The starting design is a helical minibinder of 84 residues, set against a glyoxalase-like domain-containing protein from an unclassified Lysobacter. All structures and binding effects described here are predicted by computation, not measured.

Target sequence: MTQLSAAAVMFVDNVDRISAFYRGVAAMTVVHADDEHVVLEAAGFQLIVHAIRYSDAGETTTYPLREDGCIKLCLPVSDIDTARSVAVGLGGELWPPEREWQARGVRVCDGRDPEGNVFQLRQSVS

Starting design: GERRREERDRRFFEEAYDAFLRARGRRGFSDLRGFLEVAADPDLQEDFFRFARRYARERGREDATDAIYVNFRRAAEEAERRLR

Predicted starting complex, target first:
Amino acid sequence: MTQLSAAAVMFVDNVDRISAFYRGVAAMTVVHADDEHVVLEAAGFQLIVHAIRYSDAGETTTYPLREDGCIKLCLPVSDIDTARSVAVGLGGELWPPEREWQARGVRVCDGRDPEGNVFQLRQSVS
Amino acid sequence: GERRREERDRRFFEEAYDAFLRARGRRGFSDLRGFLEVAADPDLQEDFFRFARRYARERGREDATDAIYVNFRRAAEEAERRLR
């Protein structure tokens, strides 16, 4: 019996830092890890955090915001306020509360991870 | 003062929303009900906010970006009250 989850591969400079970020901010769990990648899972979706083949560790310390990517991660969380406070300590940030929006019972906030990738958090509200 | 700044920011929001509708060929969304249809859809809201941030940047008005979100929320709340 084979069961596959929907997944995306994200190529990053620092696998440990990026995987720790999404684990802390979006409560994802590690389901596999080796020298080159970490597989995170939440809500039936896998995020595969994979090393860039030619990346030199520690060479890039400043990352521009990547607002124009063709794909943006949208991850469910139980509490955006908690995620916001955790994100700073993990090297990223969520946008200020003024930039949240809400529709159809879903509270939404964008943020950036430690390498400048834009992502979105979605929280069900009553 | 503060009232003048708030009025300027509200007008900028209205300008950005109108420009968004033109850019997306959504002229039928210019009235109150059409606005509420945008406000009811988180993906349409996201499309507007992405458009509006670029709109503000191109005009040197990044200072109005937070106000765009705030004014959208206020307009949506008012529209819901008026159609209730």
């Amino acid at each position: 019996m084979t069961q596959l989850s929907a997944a995306a591969v994200m190529f990053v400079d620092n696998v440990d830092r990026i995987s720790a970020f999404y684990r802390g901010v979006a409560a994802m769990t590690v389901v596999h890890a080796d020298d080159e990648h970490v597989v995170l899972e939440a809500a039936g979706f896998q995020l595969i955090v994979h090393a860039i083949r030619y990346s030199d560790a520690g060479e890039t310390t400043t990352y521009p915001l990547r607002e124009d990517g063709c794909i943006k991660l949208c991850l469910p969380v139980s509490d955006i306020d908690t995620a916001r406070s955790v994100a700073v300590g993990l090297g990223g940030e969520l946008w200020p509360p003024e930039r949240e929006w809400q529709a159809r019972g879903v509270r939404v906030c964008d943020g950036r991870d430690p390498e400048g990738n834009v992502f979105q958090l979605r929280q069900s509200v009553s | 003062g503060e009232r003048r700044r708030e009025e300027r920011d509200r007008r900028f929001f209205e300008e950005a929303y109108d420009a968004f509708l033109r850019a997306r060929g959504r002229r039928g969304f210019s009235d109150l009900r059409g606005f509420l249809e945008v406000a009811a859809d988180p993906d349409l809201q996201e499309d507007f906010f992405r458009f509006a941030r670029r709109y503000a940047r191109e005009r040197g008005r990044e200072d109005a970006t937070d106000a765009i979100y705030v004014n959208f929320r206020r307009a949506a709340e008012e529209a819901e009250r008026r159609l209730r």

The binder's third and fourth helices lie across a patch of strands and loops. Its Pro42, Gln45, Glu46, Phe49 and Tyr69 surround the target's Trp101, while salt bridges reach the target's Glu67, Asp68, Lys72, Arg99, Arg104 and Arg122. Each candidate is made from the best design so far, called the template, and compared with it. Edits always name binder residues.

What does Gln45His do? The glutamine, in helix 3, rests against the target's Trp101 and hydrogen-bonds to the backbone of its Gln102.

Result: The edit is predicted to weaken binding, and the template stays. The candidate cannot be placed reliably on the target. A shorter, stiffer histidine may be unable to make both contacts.

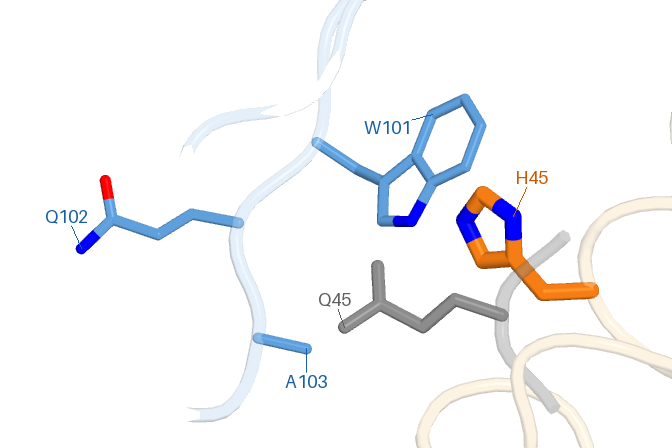
Gln45His beside the target's Trp101, Gln102 and Ala103, with the old side chain gray, the new one orange and target residues blue. Only one of the repeated predictions is pictured each time, with dashes for its possible hydrogen bonds; only those that persist from model to model count as bonds in the text.

How does Gln45Glu fare, keeping the shape of the side chain that meets the target's Trp101 and Gln102 but adding a charge?

Result: Predicted affinity decreases, so Gln45 remains. The binding geometry is uncertain, but glutamate lacks the amide's hydrogen-bond donor, which the target's backbone may require.

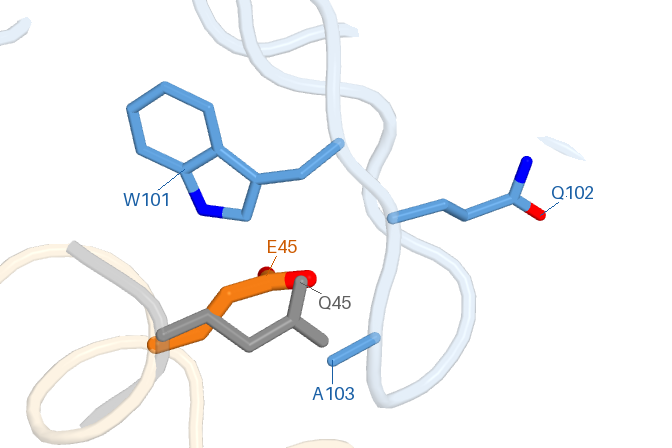
Gln45Glu, overlaid on the template's pose, near the target's Trp101, Gln102 and Ala103.

What follows from Phe49Met, Arg53His and Asp66Leu together? Phe49 lies against the target's Trp101, Arg53 pairs with its Glu67, and Asp66, in helix 4, pairs with its Arg99.

Result: This candidate is predicted to bind worse and is set aside. No dependable complex emerges. Giving up an aromatic ring and two salt bridges could explain that, though no one edit can be blamed.

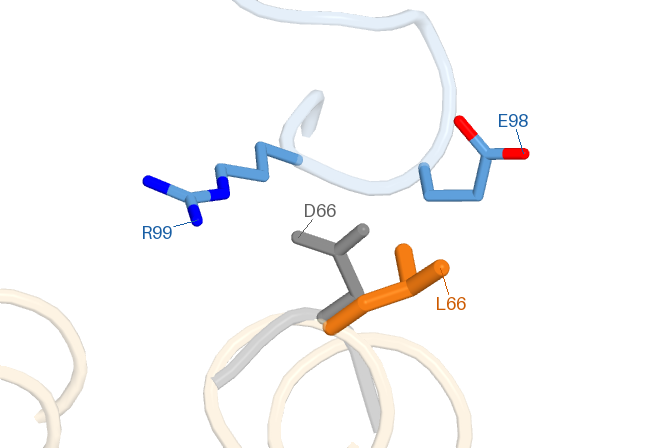
Asp66Leu, overlaid on the template's pose, near the target's Glu98 and Arg99.

What about Pro42Ile? At the start of helix 3, the proline touches the target's Ala103 and makes a backbone hydrogen bond to its Trp101.

Result: Predicted affinity is much higher, and this becomes the template. Ile42 keeps the hydrogen bond and nestles against the target's Trp101, Gln102, Ala103, Val106, Val108 and Arg122. Its branched side chain probably fills a largely nonpolar patch that proline leaves open. The binder's Asp66 also gains packing against the target's Arg99.

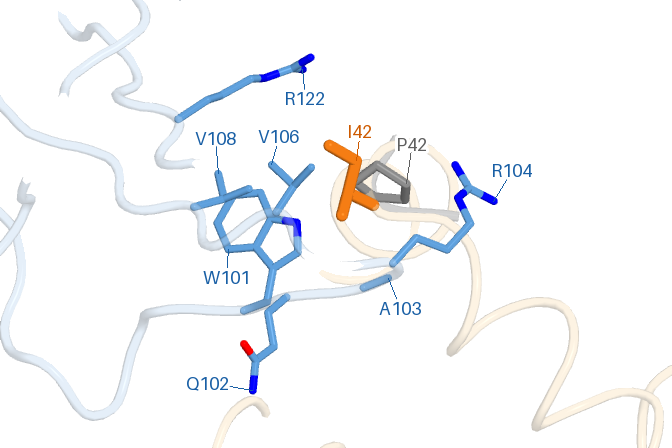
Pro42Ile among the target's Trp101, Gln102, Ala103, Val106, Val108 and Arg122.

How do Ala39Gln, Ile42Val and Arg53Gln combine? Ala39, in helix 2, grazes the target's Gln102 and Ala103, Ile42 covers the patch beside Trp101, and Arg53 pairs with Glu67.

Result: They are predicted to impair binding severely and are dropped. Val42 packs only against the target's Ala103, Val106 and Val108, Gln53 finds no lasting partner, and Gln39 adds nothing. The binder's Asp66 also comes close to the target's like-charged Glu98, which Val70 no longer touches. Thinner packing and poorer charge pairing may both contribute.

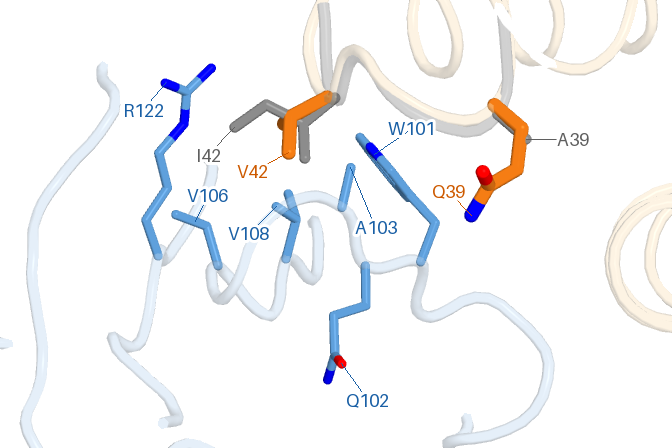
Ile42Val and Ala39Gln with the target's Trp101, Gln102, Ala103, Val106, Val108 and Arg122.

What comes of Glu46Asp, Thr65Ile and Arg73Asn? Glu46 pairs with the target's Lys72, touches Trp101, hydrogen-bonds to Gln120 and sits near the negative Asp110. In helix 4, Thr65 leans on the target's Arg99, and Arg73 bonds to the backbone at Glu98 and Glu100.

Result: Predicted affinity increases, and all three enter the template. Asp46 and Ile65 keep their predecessors' partners, Asn73 retains only the Glu100 bond, and Asp66 loses some packing against the target's Arg99. The contacts do not explain the gain, although isoleucine may suit the nonpolar stem of that arginine.

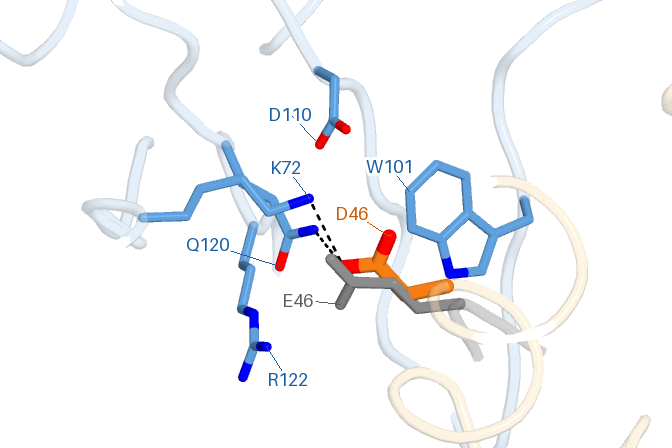
Glu46Asp with the target's Lys72, Trp101, Asp110, Gln120 and Arg122.

Do Phe12Leu, Phe20Tyr, Arg33Pro and Ala40Met matter? The first three, in helices 1 and 2, make no consistent contact with the target. Ala40, in helix 2, has a backbone hydrogen bond to the target's Arg104.

Result: The set is predicted to strengthen binding and is carried forward. Met40 keeps the bond and also lies against Arg104, while the others stay off the interface. That added packing is a plausible cause, but effects on the binder's own fold cannot be excluded.

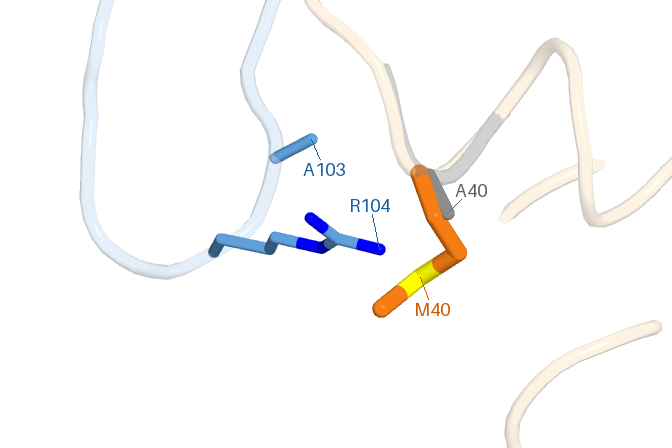
Ala40Met beside the target's Ala103 and Arg104.

What happens with Asp46Glu alone? It lengthens the acid that sits among the target's Lys72, Trp101, Asp110 and Gln120.

Result: Predicted affinity is lower, so Asp46 stays. Glutamate has the same partners, leaving the cause unclear. The shorter side chain may fit with less strain, and this reversal suggests that Asp46 contributed to the earlier three-edit gain.

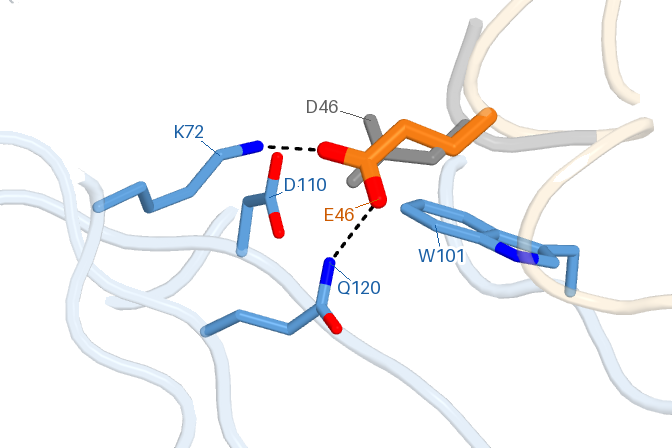
Asp46Glu with the target's Lys72, Trp101, Asp110 and Gln120.

What is the effect of Arg57Gln? This helix 3 arginine forms a salt bridge with the target's Glu67.

Result: Predicted affinity is about the same, and the template keeps Arg57. Glutamine only brushes Glu67. The bridge seems dispensable, perhaps because the binder's Arg53 pairs with the same glutamate.

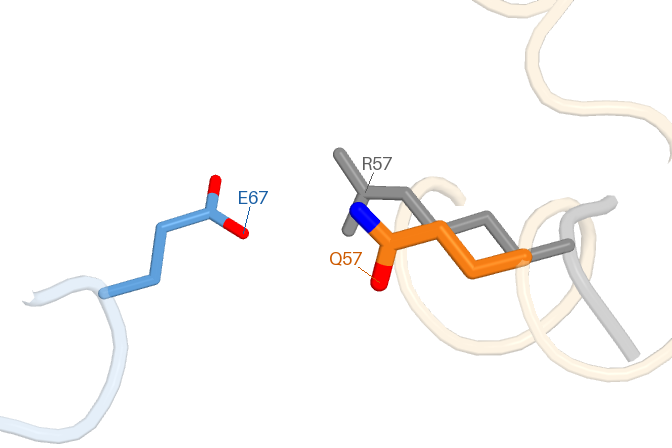
Arg57Gln near the target's Glu67.

How does Asp66Phe do? In the current template, the aspartate both rests against the target's Arg99 and forms a salt bridge with it.

Result: The candidate is predicted to bind far worse and is discarded. Its placement on the target is unreliable. A bulky ring with no hydrogen-bonding groups probably suits this charged loop poorly.

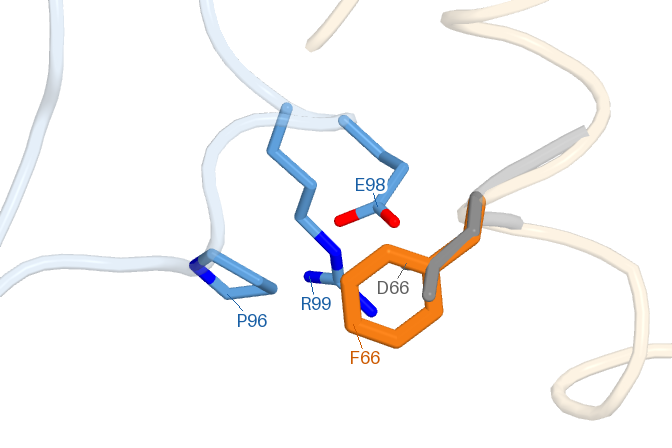
Asp66Phe, overlaid on the template's pose, near the target's Pro96, Glu98 and Arg99.

What do Gly1Ser, Asp9Arg, Ile42Leu and Ile65Lys bring? Gly1 and Asp9 lie off the interface, Ile42 covers the patch beside the target's Trp101, and Ile65 touches its Arg99.

Result: Predicted affinity decreases sharply, and none is kept. With no trustworthy pose, the reasons are tentative. Leucine branches differently from isoleucine, and lysine would bring a positive charge toward Arg99.

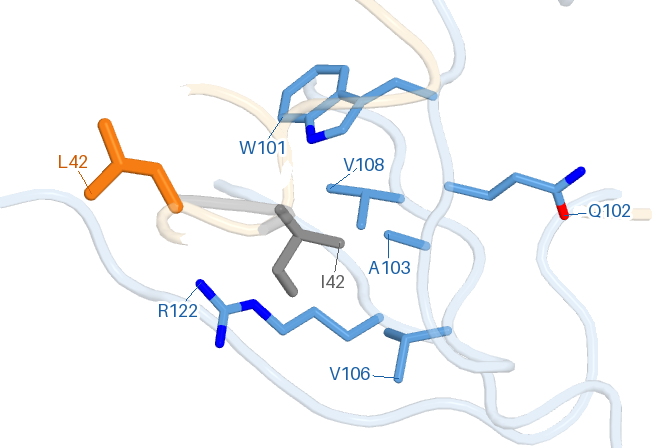
Ile42Leu, overlaid on the template's pose, among the target's Trp101, Ala103, Val106 and Val108.

How about Ile42Met, Phe49Met, Val70Leu and Asn73Asp? Ile42 and Phe49 both contact the target's Trp101, Val70 touches its Glu98, and Asn73 bonds to the backbone of its Glu100.

Result: Together they are predicted to weaken binding greatly, leaving the template unchanged. The model settles on no clear arrangement. Flexible methionines may hold Trp101 less well, and Asp73 would face an acidic stretch, but these effects cannot be separated.

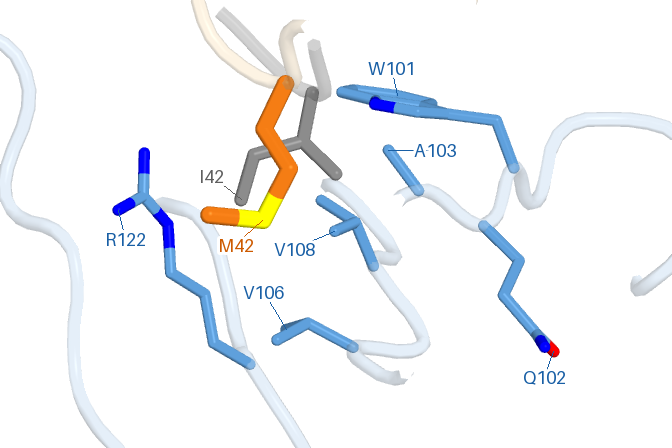
Ile42Met among the target's Trp101, Ala103, Val106 and Val108.

Where do Ala39Leu, Asp43Tyr and Arg50Trp lead? Ala39 skims the target's Gln102 and Ala103. In helix 3, Asp43 pairs with the target's Arg122 and Arg50 with its Asp68.

Result: Predicted affinity is far lower, and the edits are rejected. All three new side chains make only glancing contact, both salt bridges vanish, and Ile42 loses its hydrogen bond and packing with the target's Trp101. Large rings seem poor substitutes for these charge pairs and may shift the helix.

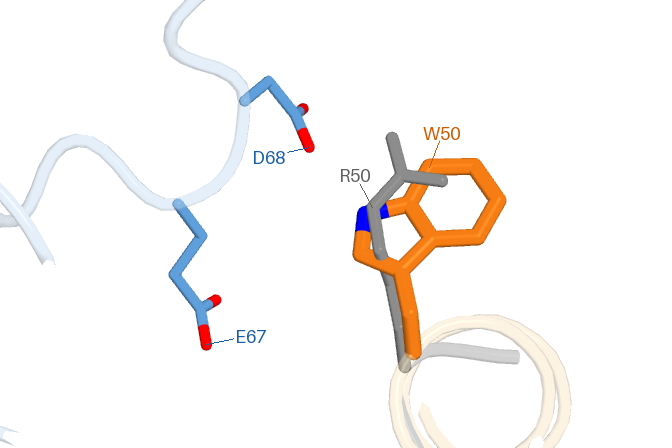
Arg50Trp near the target's Glu67 and Asp68.

What if Tyr17Phe and Gly28Ser accompany Asp46Glu? Tyr17, in helix 1, and Gly28, in a loop, are away from the target, while Asp46 meets its Lys72, Trp101 and Gln120.

Result: This combination is predicted to impair binding markedly and is not adopted. The edited residues' contacts are unchanged and offer no explanation. The loss exceeds that of Asp46Glu alone, so the distant edits may disturb the binder's fold.

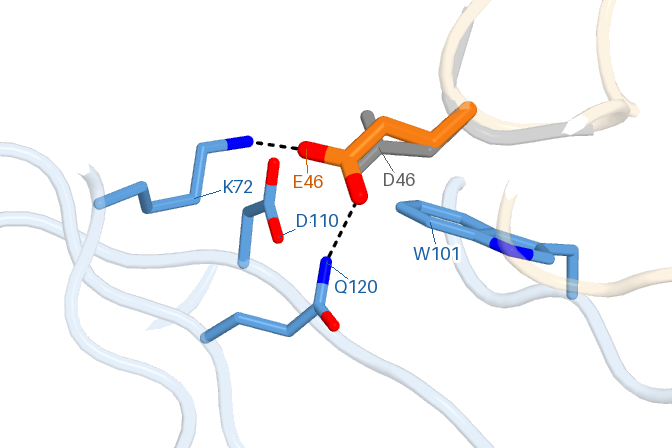
Asp46Glu beside the target's Lys72, Trp101, Asp110 and Gln120.

What does Asp66Asn do? It swaps the acid paired with the target's Arg99 for a neutral amide of similar size.

Result: Predicted binding hardly changes, and Asp66 is retained. Asparagine touches and hydrogen-bonds to both Glu98 and Arg99 on the target, while the binder's Arg50 loses its bridge to Asp68. Considered alongside the phenylalanine and leucine candidates, this suggests that a small polar side chain matters more here than charge.

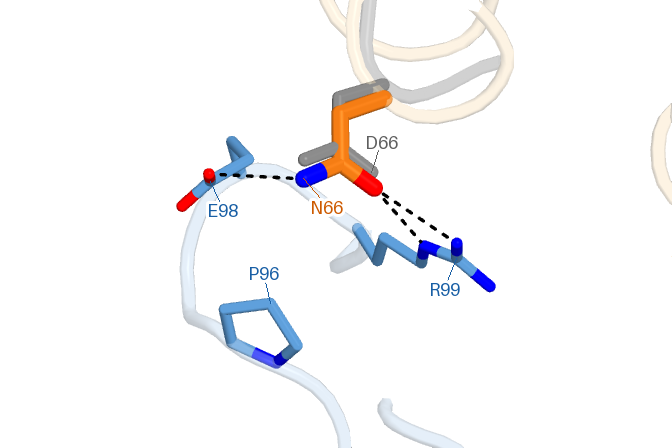
Asp66Asn with the target's Pro96, Glu98 and Arg99.

How do Asp9Ala, Ala39Leu, Met40Ala and Asp46Glu fare together? Asp9 is off the interface, Ala39 grazes the target's Gln102 and Ala103, Met40 lies against its Arg104, and Asp46 sits by its Lys72 and Trp101.

Result: The candidate is predicted to bind much worse, so the template stands. Ala40 keeps the backbone bond but loses the packing against Arg104, and the other positions have the same partners as before. That lost packing may add to the cost of glutamate at 46.

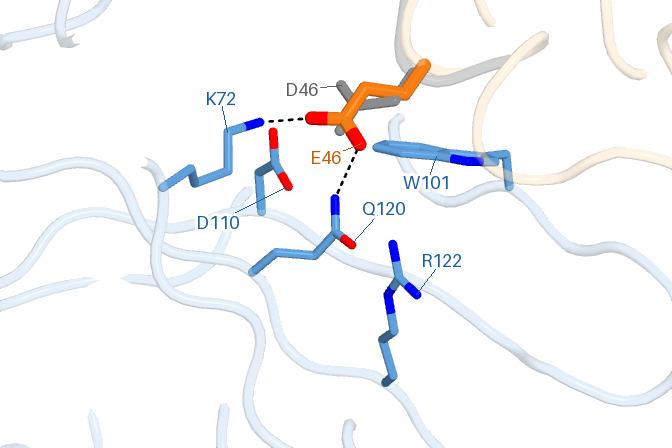
Asp46Glu among the target's Lys72, Trp101, Asp110, Gln120 and Arg122.

What results from Ala39Gly, Asp43Glu, Phe49Leu and Arg53His? Ala39 lightly touches the target's Gln102 and Ala103, Asp43 pairs with its Arg122, Phe49 rests on its Trp101, and Arg53 pairs with its Glu67.

Result: Predicted affinity decreases steeply, and the edits are left behind. Glu43 and Leu49 keep their partners, but Gly39 only grazes the target's Arg104, and His53 gives up Glu67 for faint contact with Arg99. The target's Trp101 loses the binder's Ile42 and Gln45 and meets Phe72 and Asn73 instead, suggesting a less favorable seating of the helices.

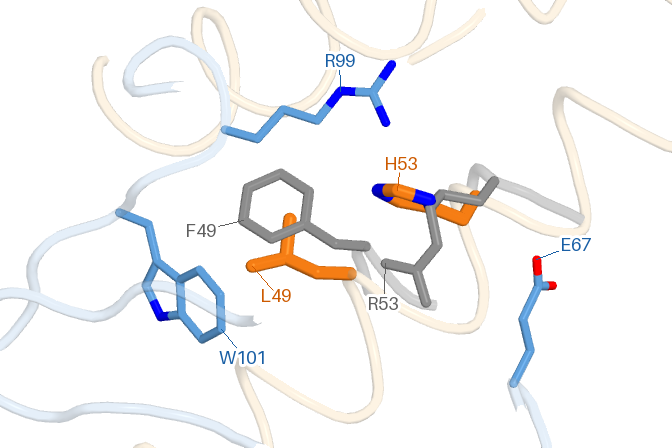
Arg53His and Phe49Leu with the target's Glu67, Arg99 and Trp101.

The best design overall carries Phe12Leu, Phe20Tyr, Arg33Pro, Ala40Met, Pro42Ile, Glu46Asp, Thr65Ile and Arg73Asn. It is predicted to bind far better than the starting design, with a confidently modelled interface.

Final design: GERRREERDRRLFEEAYDAYLRARGRRGFSDLPGFLEVAMDIDLQDDFFRFARRYARERGREDAIDAIYVNFNRAAEEAERRLR

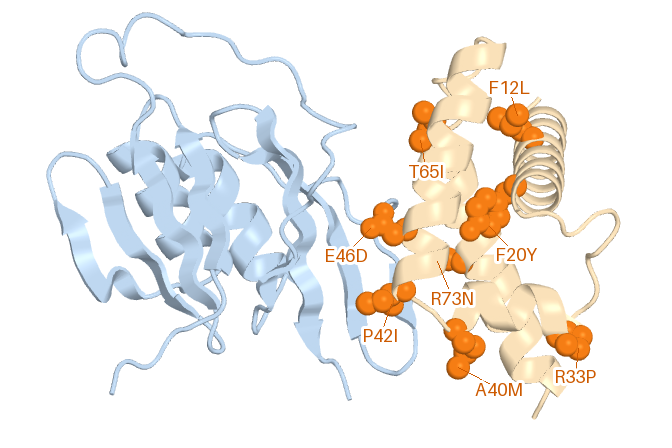
The final complex, with the target pale blue, the binder pale orange and side chains that differ from the start as orange spheres.

The predictions favor a binder that encloses the target's Trp101 with Ile42, Gln45, Asp46, Phe49 and Tyr69. The clearest preferences are isoleucine at 42 to cover the neighboring nonpolar patch, the neutral amide of glutamine at 45, a short acid at 46 beside the target's Lys72, and a small polar residue at 66 facing its Arg99. Met40 and Ile65, lying against target arginines, and the salt bridges from Asp43, Arg50 and Arg53 also look useful, although they and Phe49 are only changed in groups. The charge at 57 appears optional.

The predictions argue against histidine or glutamate at 45, glutamate at 46 and a bulky nonpolar ring at 66. Less conclusively, they disfavor valine, leucine or methionine at 42, aromatic replacements for the salt bridges, and combinations that pull Ile42 away from the target's Trp101.